Mutations in an antibody Fv against a bacterial DUF4373 domain-containing protein

Target, the DUF4373 domain-containing protein: MQKRLLVPSRVRRVPRQFSWVDQRLVRDHHIERCDTAALALYLLLVTVADARGLSYYADASIGRLLSLRPEPLAAARETLTHTGLIAYEAPLYQVLALDAPPATTPLSRSPPVHSRSPGATRGLRSMQEILHQTLGGPS

Starting Fv, numbered sequentially along each chain: VH: QITLKESGPTLVKPTQTLTLTCTFSGFSLSSGVIGVSWIRQPPGKALEWLASIYRYDDKDYNPSLKSRLTVTKDTSKNQVVLTMTNMDPVDTATYYCARQYAPNFDYWGQGTLVTVSS VL: DIQMTQSPSSLSTSVGDRVTITCRASQDFLLDVAWYQQKPGKAPKLLIYDTDTLQSGVASRFSGSGSGTDFTFTISSLQPEDVATYFCQQHDDGTFTFGQGTKLEIK

The predicted pose of the binder on its target:
């Protein structure tokens, strides 16, 4: 089966400023432990975080952006925290590394999921371009 | 009551290194949302953030000045120290330390004027 | 880097008047801003954080609003003690940038 471009004039390039998502989100099944609201929140946090995964946001700002009421937003945050994808101490968020599976539920794939989306079927872009511009010295 | 106070030299010659100490009380770096930051203000000009230091010795620096700045802390003394190398007359400013709560500076020291001249 | 541009750079008005100061960010990164008051010879004082949230102990005549790239600071009824320079401040990617300030005076 051959892949082909659908809109040849719109082939994407990596921009000078970009965020990245660890491909293990899909390959190690973290995505299956989240509902749609949690994944929307995760995408926002990954997009806006600094190089260490840190960001500051008030609930009202996130809720307006994602069209989430306070209760679904709090539930989404709790899901992301419980699955080990983020840490949170209001108003500070940290997107966490995916280096180890959760210790407490190794057989559980996700919280109850009634809105599970089909998983991503393709890998994301390589980190090599990021590494060419990364960290000079040790800290 | 939360307080911060800057101390150090008030006169520095060009090319010298400035070392300022912030001594604070009424809080500690006990949470990830708390930091201590250095901000300066040249006479009659805008505030310029320099550096921040946090609980686990993680740090942020103003990118335009990063090569000249070092911030450290001594938690047993409730002190944060700023070092700025290769001082120049344009670095003449009032230097403040402030408590950083998340992305905001909610308590400030009185500031110390540092004059850089030959 | 995000640049913060305040306007006006100075403002002279009467006690009891409504005062409006604006900040424009060079980019929209879903930012919230803070506003500070600085009286002559004193350190800045935080008045408003998260764009519209009043800091504890700050008078209710101060308010903030805005989104995207345009943010507004308002004093509903100017008081004599409000003579100061006002700064907006943003944060992005672990860095902090202040506006150049607005000097407020009484006629």
């Amino acid at each position: 089966m051959q892949k082909r471009l659908l809109v040849p004039s719109r082939v994407r390039r990596v921009p000078r400023q970009f965020s990245w998502v660890d491909q293990r989100l899909v390959r190690d099944h973290h995505i299956e432990r989240c509902d749609t609201a949690a994944l929307a929140l995760y995408l926002l946090l990954v997009t806006v975080a600094d190089a260490r995964g840190l960001s500051y946001y008030a609930d009202a700002s996130i809720g307006r952006l994602l069209s989430l009421r306070p209760e679904p937003l709090a539930a989404a945050r709790e899901t992301l925290t419980h699955t080990g994808l983020i840490a949170y101490e209001a108003p500070l968020y940290q997107v966490l590394a995916l280096d180890a599976p959760p210790a407490t539920t190794p057989l559980s794939r996700s919280p109850p999921v009634h809105s599970r989306s089909p998983g991503a079927t393709r890998g994301l872009r390589s980190m090599q371009e990021i590494l060419h511009q990364t960290l000079g010295g040790p800290s | 009551q939360i307080t911060l106070k800057e101390s150090g030299p008030t006169l520095v010659k060009p090319t010298q290194t400035l070392t300022l100490t912030c001594t604070f009380s009424g809080f500690s770096l006990s949470s990830g949302v708390i930091g201590v930051s250095w901000i300066r203000q040249p006479p009659g000009k805008a505030l310029e953030w320099l550096a921040s230091i946090y609980r686990y010795d993680d740090k942020d620096y103003n990118p335009s000045l990063k090569s000249r700045l070092t911030v450290t802390k001594d938690t047993s003394k409730n002190q944060v120290v700023l070092t700025m190398t290769n001082m120049d007359p344009v670095d003449t400013a009032t230097y403040y330390c402030a408590r950083q709560y998340a992305p905001n500076f909610d308590y400030w020291g009185q500031g110390t004027l540092v004059t850089v001249s030959s | 880097d995000i640049q913060m541009t305040q306007s006006p750079s100075s403002l002279s008005t009467s006690v009891g008047d409504r005062v409006t100061i604006t900040c424009r960010a060079s980019q929209d990164f879903l930012l919230d801003v803070a506003w500070y008051q600085q009286k002559p010879g004193k350190a800045p004082k935080l008045l408003i954080y998260d764009t519209d949230t009043l800091q504890s102990g700050v008078a209710s005549r101060f308010s903030g609003s805005g989104s995207g790239t345009d943010f507004t600071f308002t004093i509903s009824s100017l008081q004599p003690e409000d003579v100061a320079t006002y700064f907006c401040q943003q944060h992005d990617d672990g860095t902090f940038t202040f506006g150049q300030g607005t000097k407020l005076e009484i006629k």

All structures and changes in binding were predicted, not measured.

1. When heavy glycine 32 was mutated to asparagine, the Fv was predicted to bind worse. This CDR-H1 glycine had only grazed target Glu89 and Leu92, and the mutant could not be placed reliably. There may have been too little room for a side chain, or the loop may have needed glycine's flexibility. The starting design was kept.

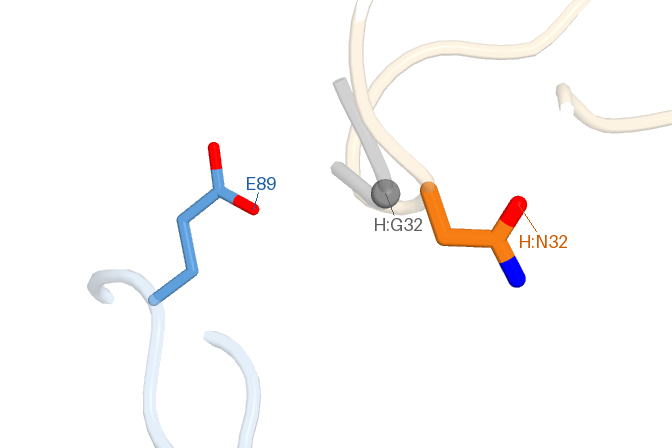
Heavy glycine 32 (gray) to asparagine (orange), overlaid on the earlier pose, with target Glu89 in blue. These views use one predicted model apiece and draw its polar contacts as dashes; a bond that most other predictions lack is treated as absent in the text.

2. The mutant containing light aspartate 32 to asparagine and light glycine 94 to serine was predicted to bind more loosely, and was dropped. Light Asp32 in CDR-L1 had hydrogen-bonded to target Ser61, while light Gly94 in CDR-L3 had no stable contact. Removing the charge may have weakened that bond, but the new pose was uncertain and neither mutation was tested alone.

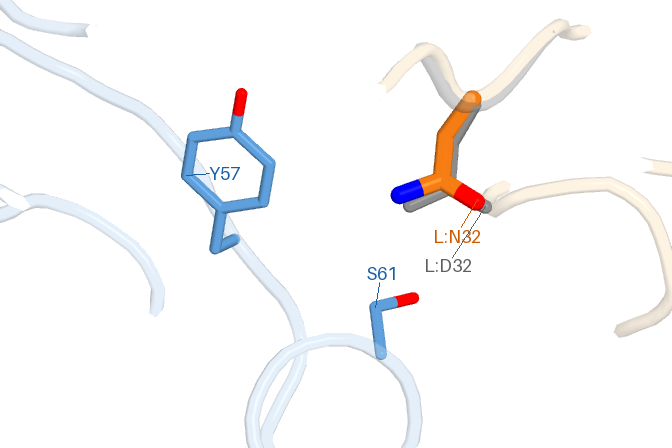
Light aspartate 32 to asparagine, overlaid on the earlier pose, with target Tyr57 and Ser61.

3. With light phenylalanine 29 to tryptophan and light aspartate 32 to glutamate, the Fv ended up with better predicted binding and became the best design so far. The pose shifted, and the backbone hydrogen bond from light Phe29 to target Tyr57 gave way to glancing contacts with target Thr47 and Tyr57. Light Glu32 kept the bond to target Ser61. Its longer reach may have helped, though either mutation could have been responsible.

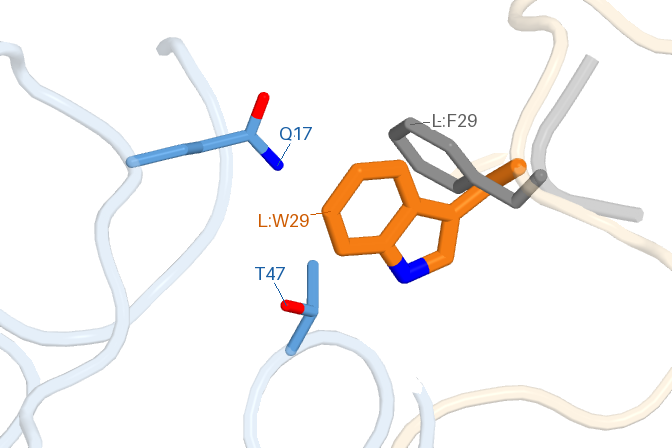
Light phenylalanine 29 to tryptophan, with target Gln17 and Thr47.

4. Given heavy serine 31 to glutamate and heavy alanine 102 to tyrosine, the Fv was expected to bind far less readily, and neither was kept. Heavy Ser31 had hydrogen-bonded to target Glu89, and heavy Ala102 in CDR-H3 had rested against target Tyr56 and Pro91. No dependable pose emerged. Repulsion between the glutamates and crowding by the new ring were both plausible causes.

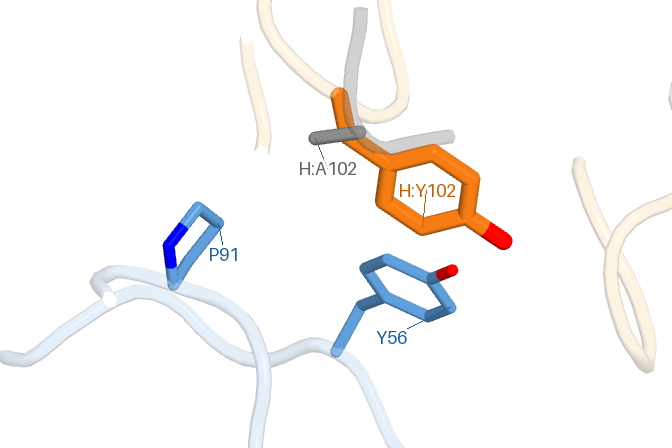
Heavy alanine 102 to tyrosine, with target Tyr56 and Pro91.

5. Introducing heavy glycine 35 to alanine and light glycine 94 to serine sharply lowered predicted binding, so both were discarded. Heavy Gly35 had made no lasting contact, and light Gly94 had only brushed target Asp50. The mutant's placement was uncertain, and those sparse contacts did not explain the loss.

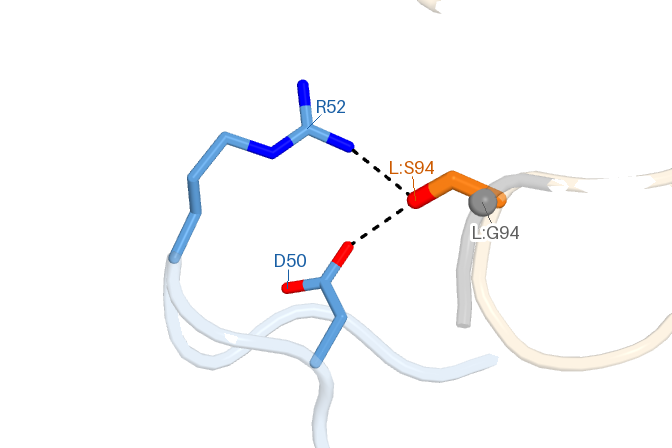
Light glycine 94 to serine, with target Asp50 and Arg52.

6. Heavy alanine 102 to tyrosine with light glycine 94 to tyrosine appeared to impair modelled binding severely, and the best design so far stood. Large rings replaced a methyl group lying against target Tyr56 and Pro91 and a glycine skimming target Asp50. Either might have crowded the interface, but there was no reliable pose to show it.

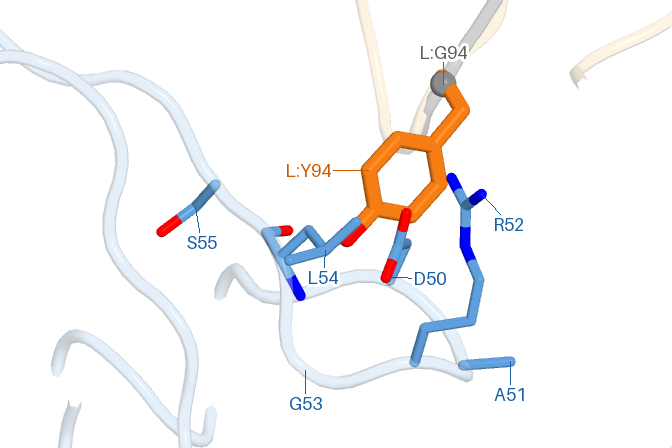
Light glycine 94 to tyrosine, overlaid on the earlier pose, with target Asp50 through Ser55.

7. When heavy alanine 102 was mutated to glycine, the Fv was predicted to bind far better, and the mutation was carried forward. Without its methyl group, the residue only skimmed target Tyr56 and Pro91. As the pose shifted, light Glu32 gained packing against target Tyr57 and Ser61 and a hydrogen bond to the backbone of target Ala58, while heavy Gly32 lost a backbone hydrogen bond to target Glu89. Trimming CDR-H3 probably let the light chain settle more closely.

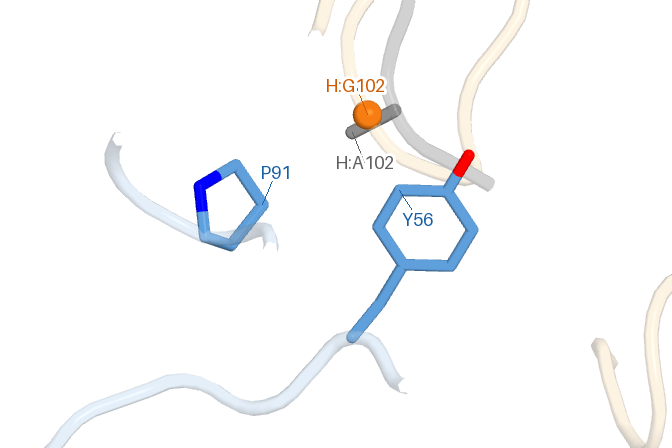
Heavy alanine 102 to glycine, with target Tyr56 and Pro91.

8. The mutant containing heavy tyrosine 101 to tryptophan and heavy glycine 102 to glutamate was predicted to bind far more loosely, and was set aside. Heavy Tyr101 had lightly touched target Ala90 and Pro91, as heavy Gly102 had target Tyr56 and Pro91. The new pose was unresolved. The loss fitted a need for little bulk at heavy 102, although the tryptophan may have contributed.

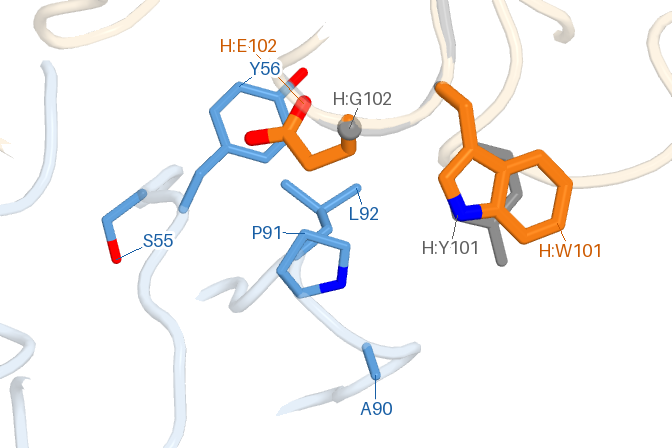
Heavy tyrosine 101 to tryptophan and glycine 102 to glutamate, overlaid on the earlier pose, with target Tyr56, Ala90 and Pro91.

9. With heavy serine 31 to asparagine and light glutamate 32 to isoleucine, predicted binding ended up far worse, and neither was retained. Isoleucine could not supply the side-chain hydrogen bonds to target Ser61 and the Ala58 backbone, and asparagine may have disturbed the bond to target Glu89. With no trustworthy pose, both explanations remained inferences.

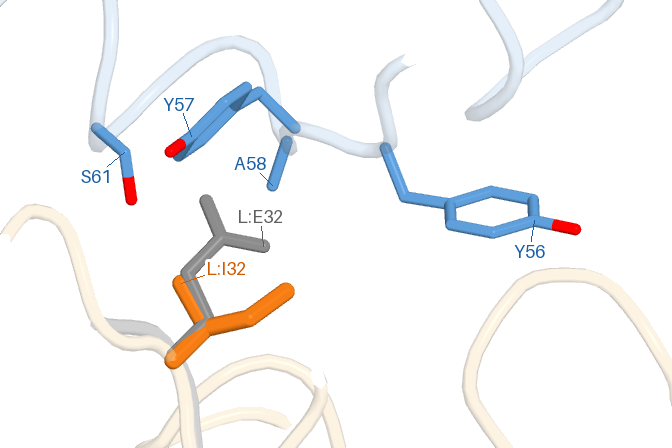
Light glutamate 32 to isoleucine, overlaid on the earlier pose, with target Tyr56, Tyr57, Ala58 and Ser61.

10. Given light aspartate 93 to asparagine and light glycine 94 to serine, the Fv was expected to bind more readily, and became the best design so far. Light Asp93 had sat near the likewise negative target Asp50. In a shifted pose, the neutral asparagine hydrogen-bonded to target Tyr57 and the backbones of Val48 and Tyr56, and lay against Ser55 and Tyr57. Light Trp29 gained packing against target Val48, while light Leu30 lost a backbone bond to target Tyr57. Since light Ser94 made no stable contact, the amide was the likelier cause, though it was not tested alone.

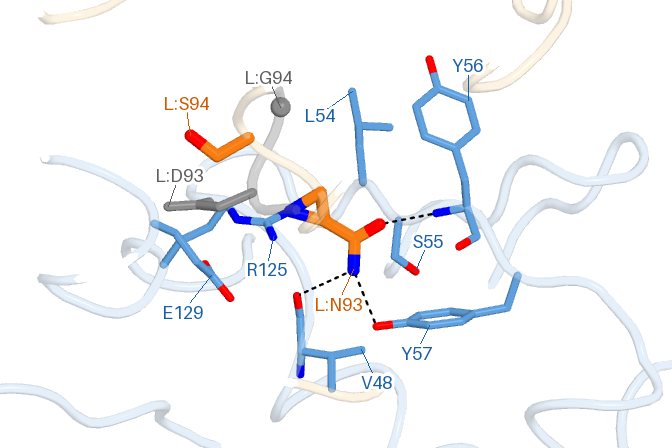
Light aspartate 93 to asparagine and glycine 94 to serine, with the earlier Fv overlaid on the new pose beside target Val48, Ser55, Tyr56 and Tyr57.

11. Introducing heavy proline 103 to phenylalanine greatly lowered predicted binding, so proline stayed. Its ring had rested on target Tyr56, and the mutant could not be positioned with confidence. Phenylalanine may have been too large, or CDR-H3 may have needed proline's rigidity.

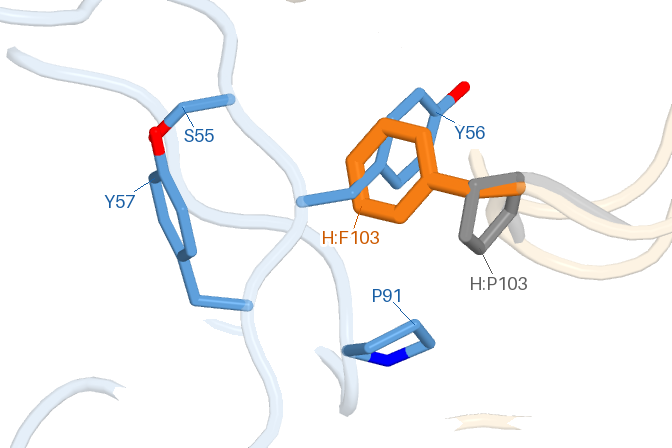
Heavy proline 103 to phenylalanine, overlaid on the earlier pose, with target Ser55, Tyr56, Tyr57 and Pro91.

12. Heavy aspartate 58 to asparagine with light asparagine 93 to proline appeared to impair modelled binding, and both were dropped. Heavy 58 in CDR-H2 lost a faint contact with target Arg52. Light Pro93 lay against target Asp50 without any of asparagine's hydrogen bonds, and light Trp29 came off target Val48. Losing those bonds probably mattered most.

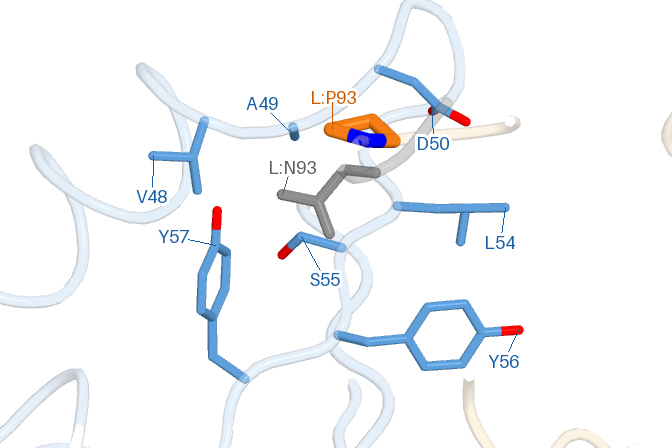
Light asparagine 93 to proline, with target Val48, Asp50, Tyr56 and Tyr57.

13. When heavy aspartate 60 was mutated to arginine and light aspartate 92 to glutamate, the Fv was predicted to bind worse, and neither was kept. Heavy Asp60 had formed a salt bridge with target Arg52 while lying near target Asp50. Arginine reversed this, pairing with Asp50 but meeting a like charge in Arg52. Light 92 made no steady contact in either form. The shifted pose added contacts, including a salt bridge from heavy Asp58 to target Arg52, but light Trp29 and Asn93 lost their hold on target Val48, which may have outweighed the gains.

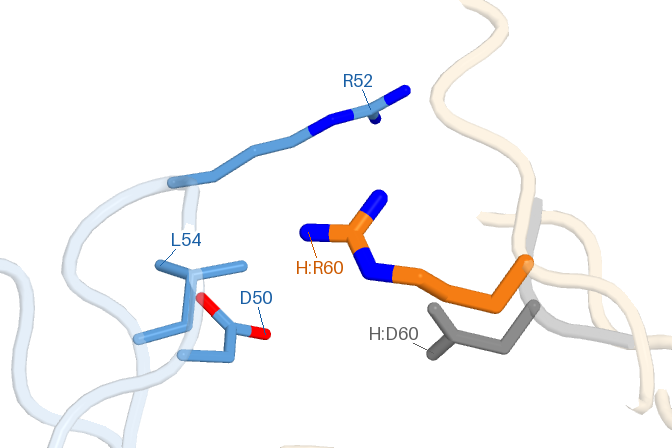
Heavy aspartate 60 to arginine, with target Asp50, Arg52 and Leu54.

14. The mutant containing light glutamine 27 to leucine was predicted to bind about as tightly as the best design so far, and was not adopted. Although the pose moved, neither side chain at this CDR-L1 position steadily engaged the target, which probably explained the similar result.

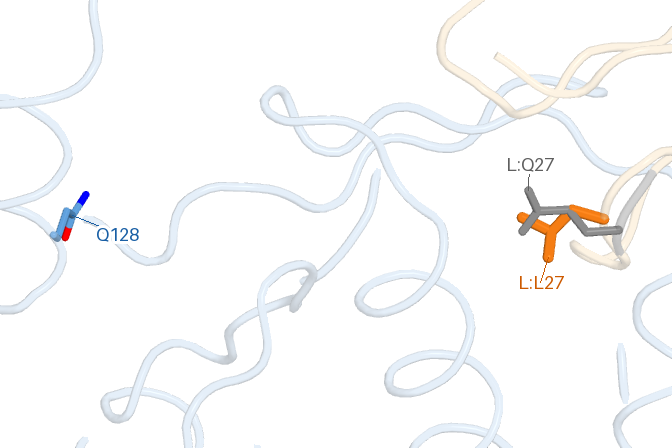
Light glutamine 27 to leucine, with target Gln128.

15. With light aspartate 50 to leucine and light asparagine 93 to glutamate, predicted binding ended up worse, and both were discarded. The CDR-L2 leucine kept the contact with target Ala58 and added Pro91. Light Glu93 lost asparagine's hydrogen bonds and only grazed target Asp50, Arg122 and Gly123. In the altered pose, light Ser94 bonded to target Asp50 and Arg52, but CDR-L1 lost packing against target Leu44, Val48 and Ala58. Returning an acid to light 93 was a likely cause, though it was not isolated.

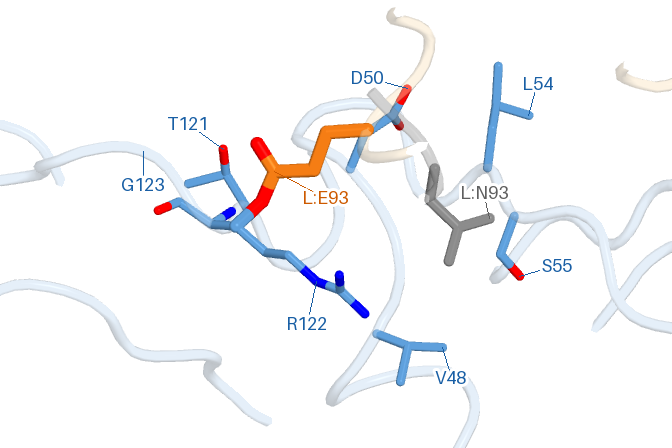
Light asparagine 93 to glutamate, with target Val48, Asp50, Arg122 and Gly123.

The best design overall was mutant 10, which carried heavy Gly102 and light Trp29, Glu32, Asn93 and Ser94. It was predicted to bind far better than the starting Fv, with a confidently modelled interface.

Final Fv: VH: QITLKESGPTLVKPTQTLTLTCTFSGFSLSSGVIGVSWIRQPPGKALEWLASIYRYDDKDYNPSLKSRLTVTKDTSKNQVVLTMTNMDPVDTATYYCARQYGPNFDYWGQGTLVTVSS VL: DIQMTQSPSSLSTSVGDRVTITCRASQDWLLEVAWYQQKPGKAPKLLIYDTDTLQSGVASRFSGSGSGTDFTFTISSLQPEDVATYFCQQHDNSTFTFGQGTKLEIK

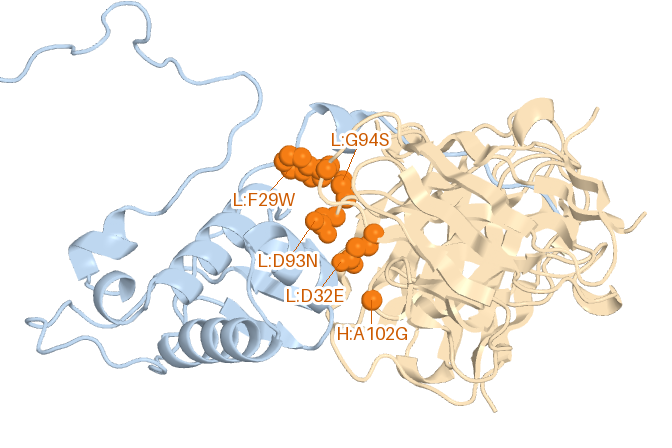
The final complex, with the target pale blue, the Fv pale orange and side chains that differ from the start as orange spheres.

The predictions favored a close fit around target Tyr56 and Tyr57. On the light chain, that meant glutamate at 32 to bond with target Ala58 and Ser61, and a neutral amide at 93 to bond with target Val48, Tyr56 and Tyr57. Hydrophobic light Trp29 and Leu30 covered target Leu44, Val48, Tyr57 and Leu65, while light His91 met target Tyr56 and light Asp50 met target Ala58. On the heavy chain, the predictions favored glycine at 102, the only gain traced to a single mutation, along with proline at 103 and glycine at 32. Small heavy Ser31 and Val33 held target Glu89, and acidic heavy Asp60 paired with target Arg52.

They disfavored bulk at heavy 102 and 103, an uncharged residue at light 32, an acid or proline at light 93, larger residues at heavy 31, 32 and 35, and charge reversal at heavy 60. Most of those cautions rested on paired mutations, which left each position's share uncertain.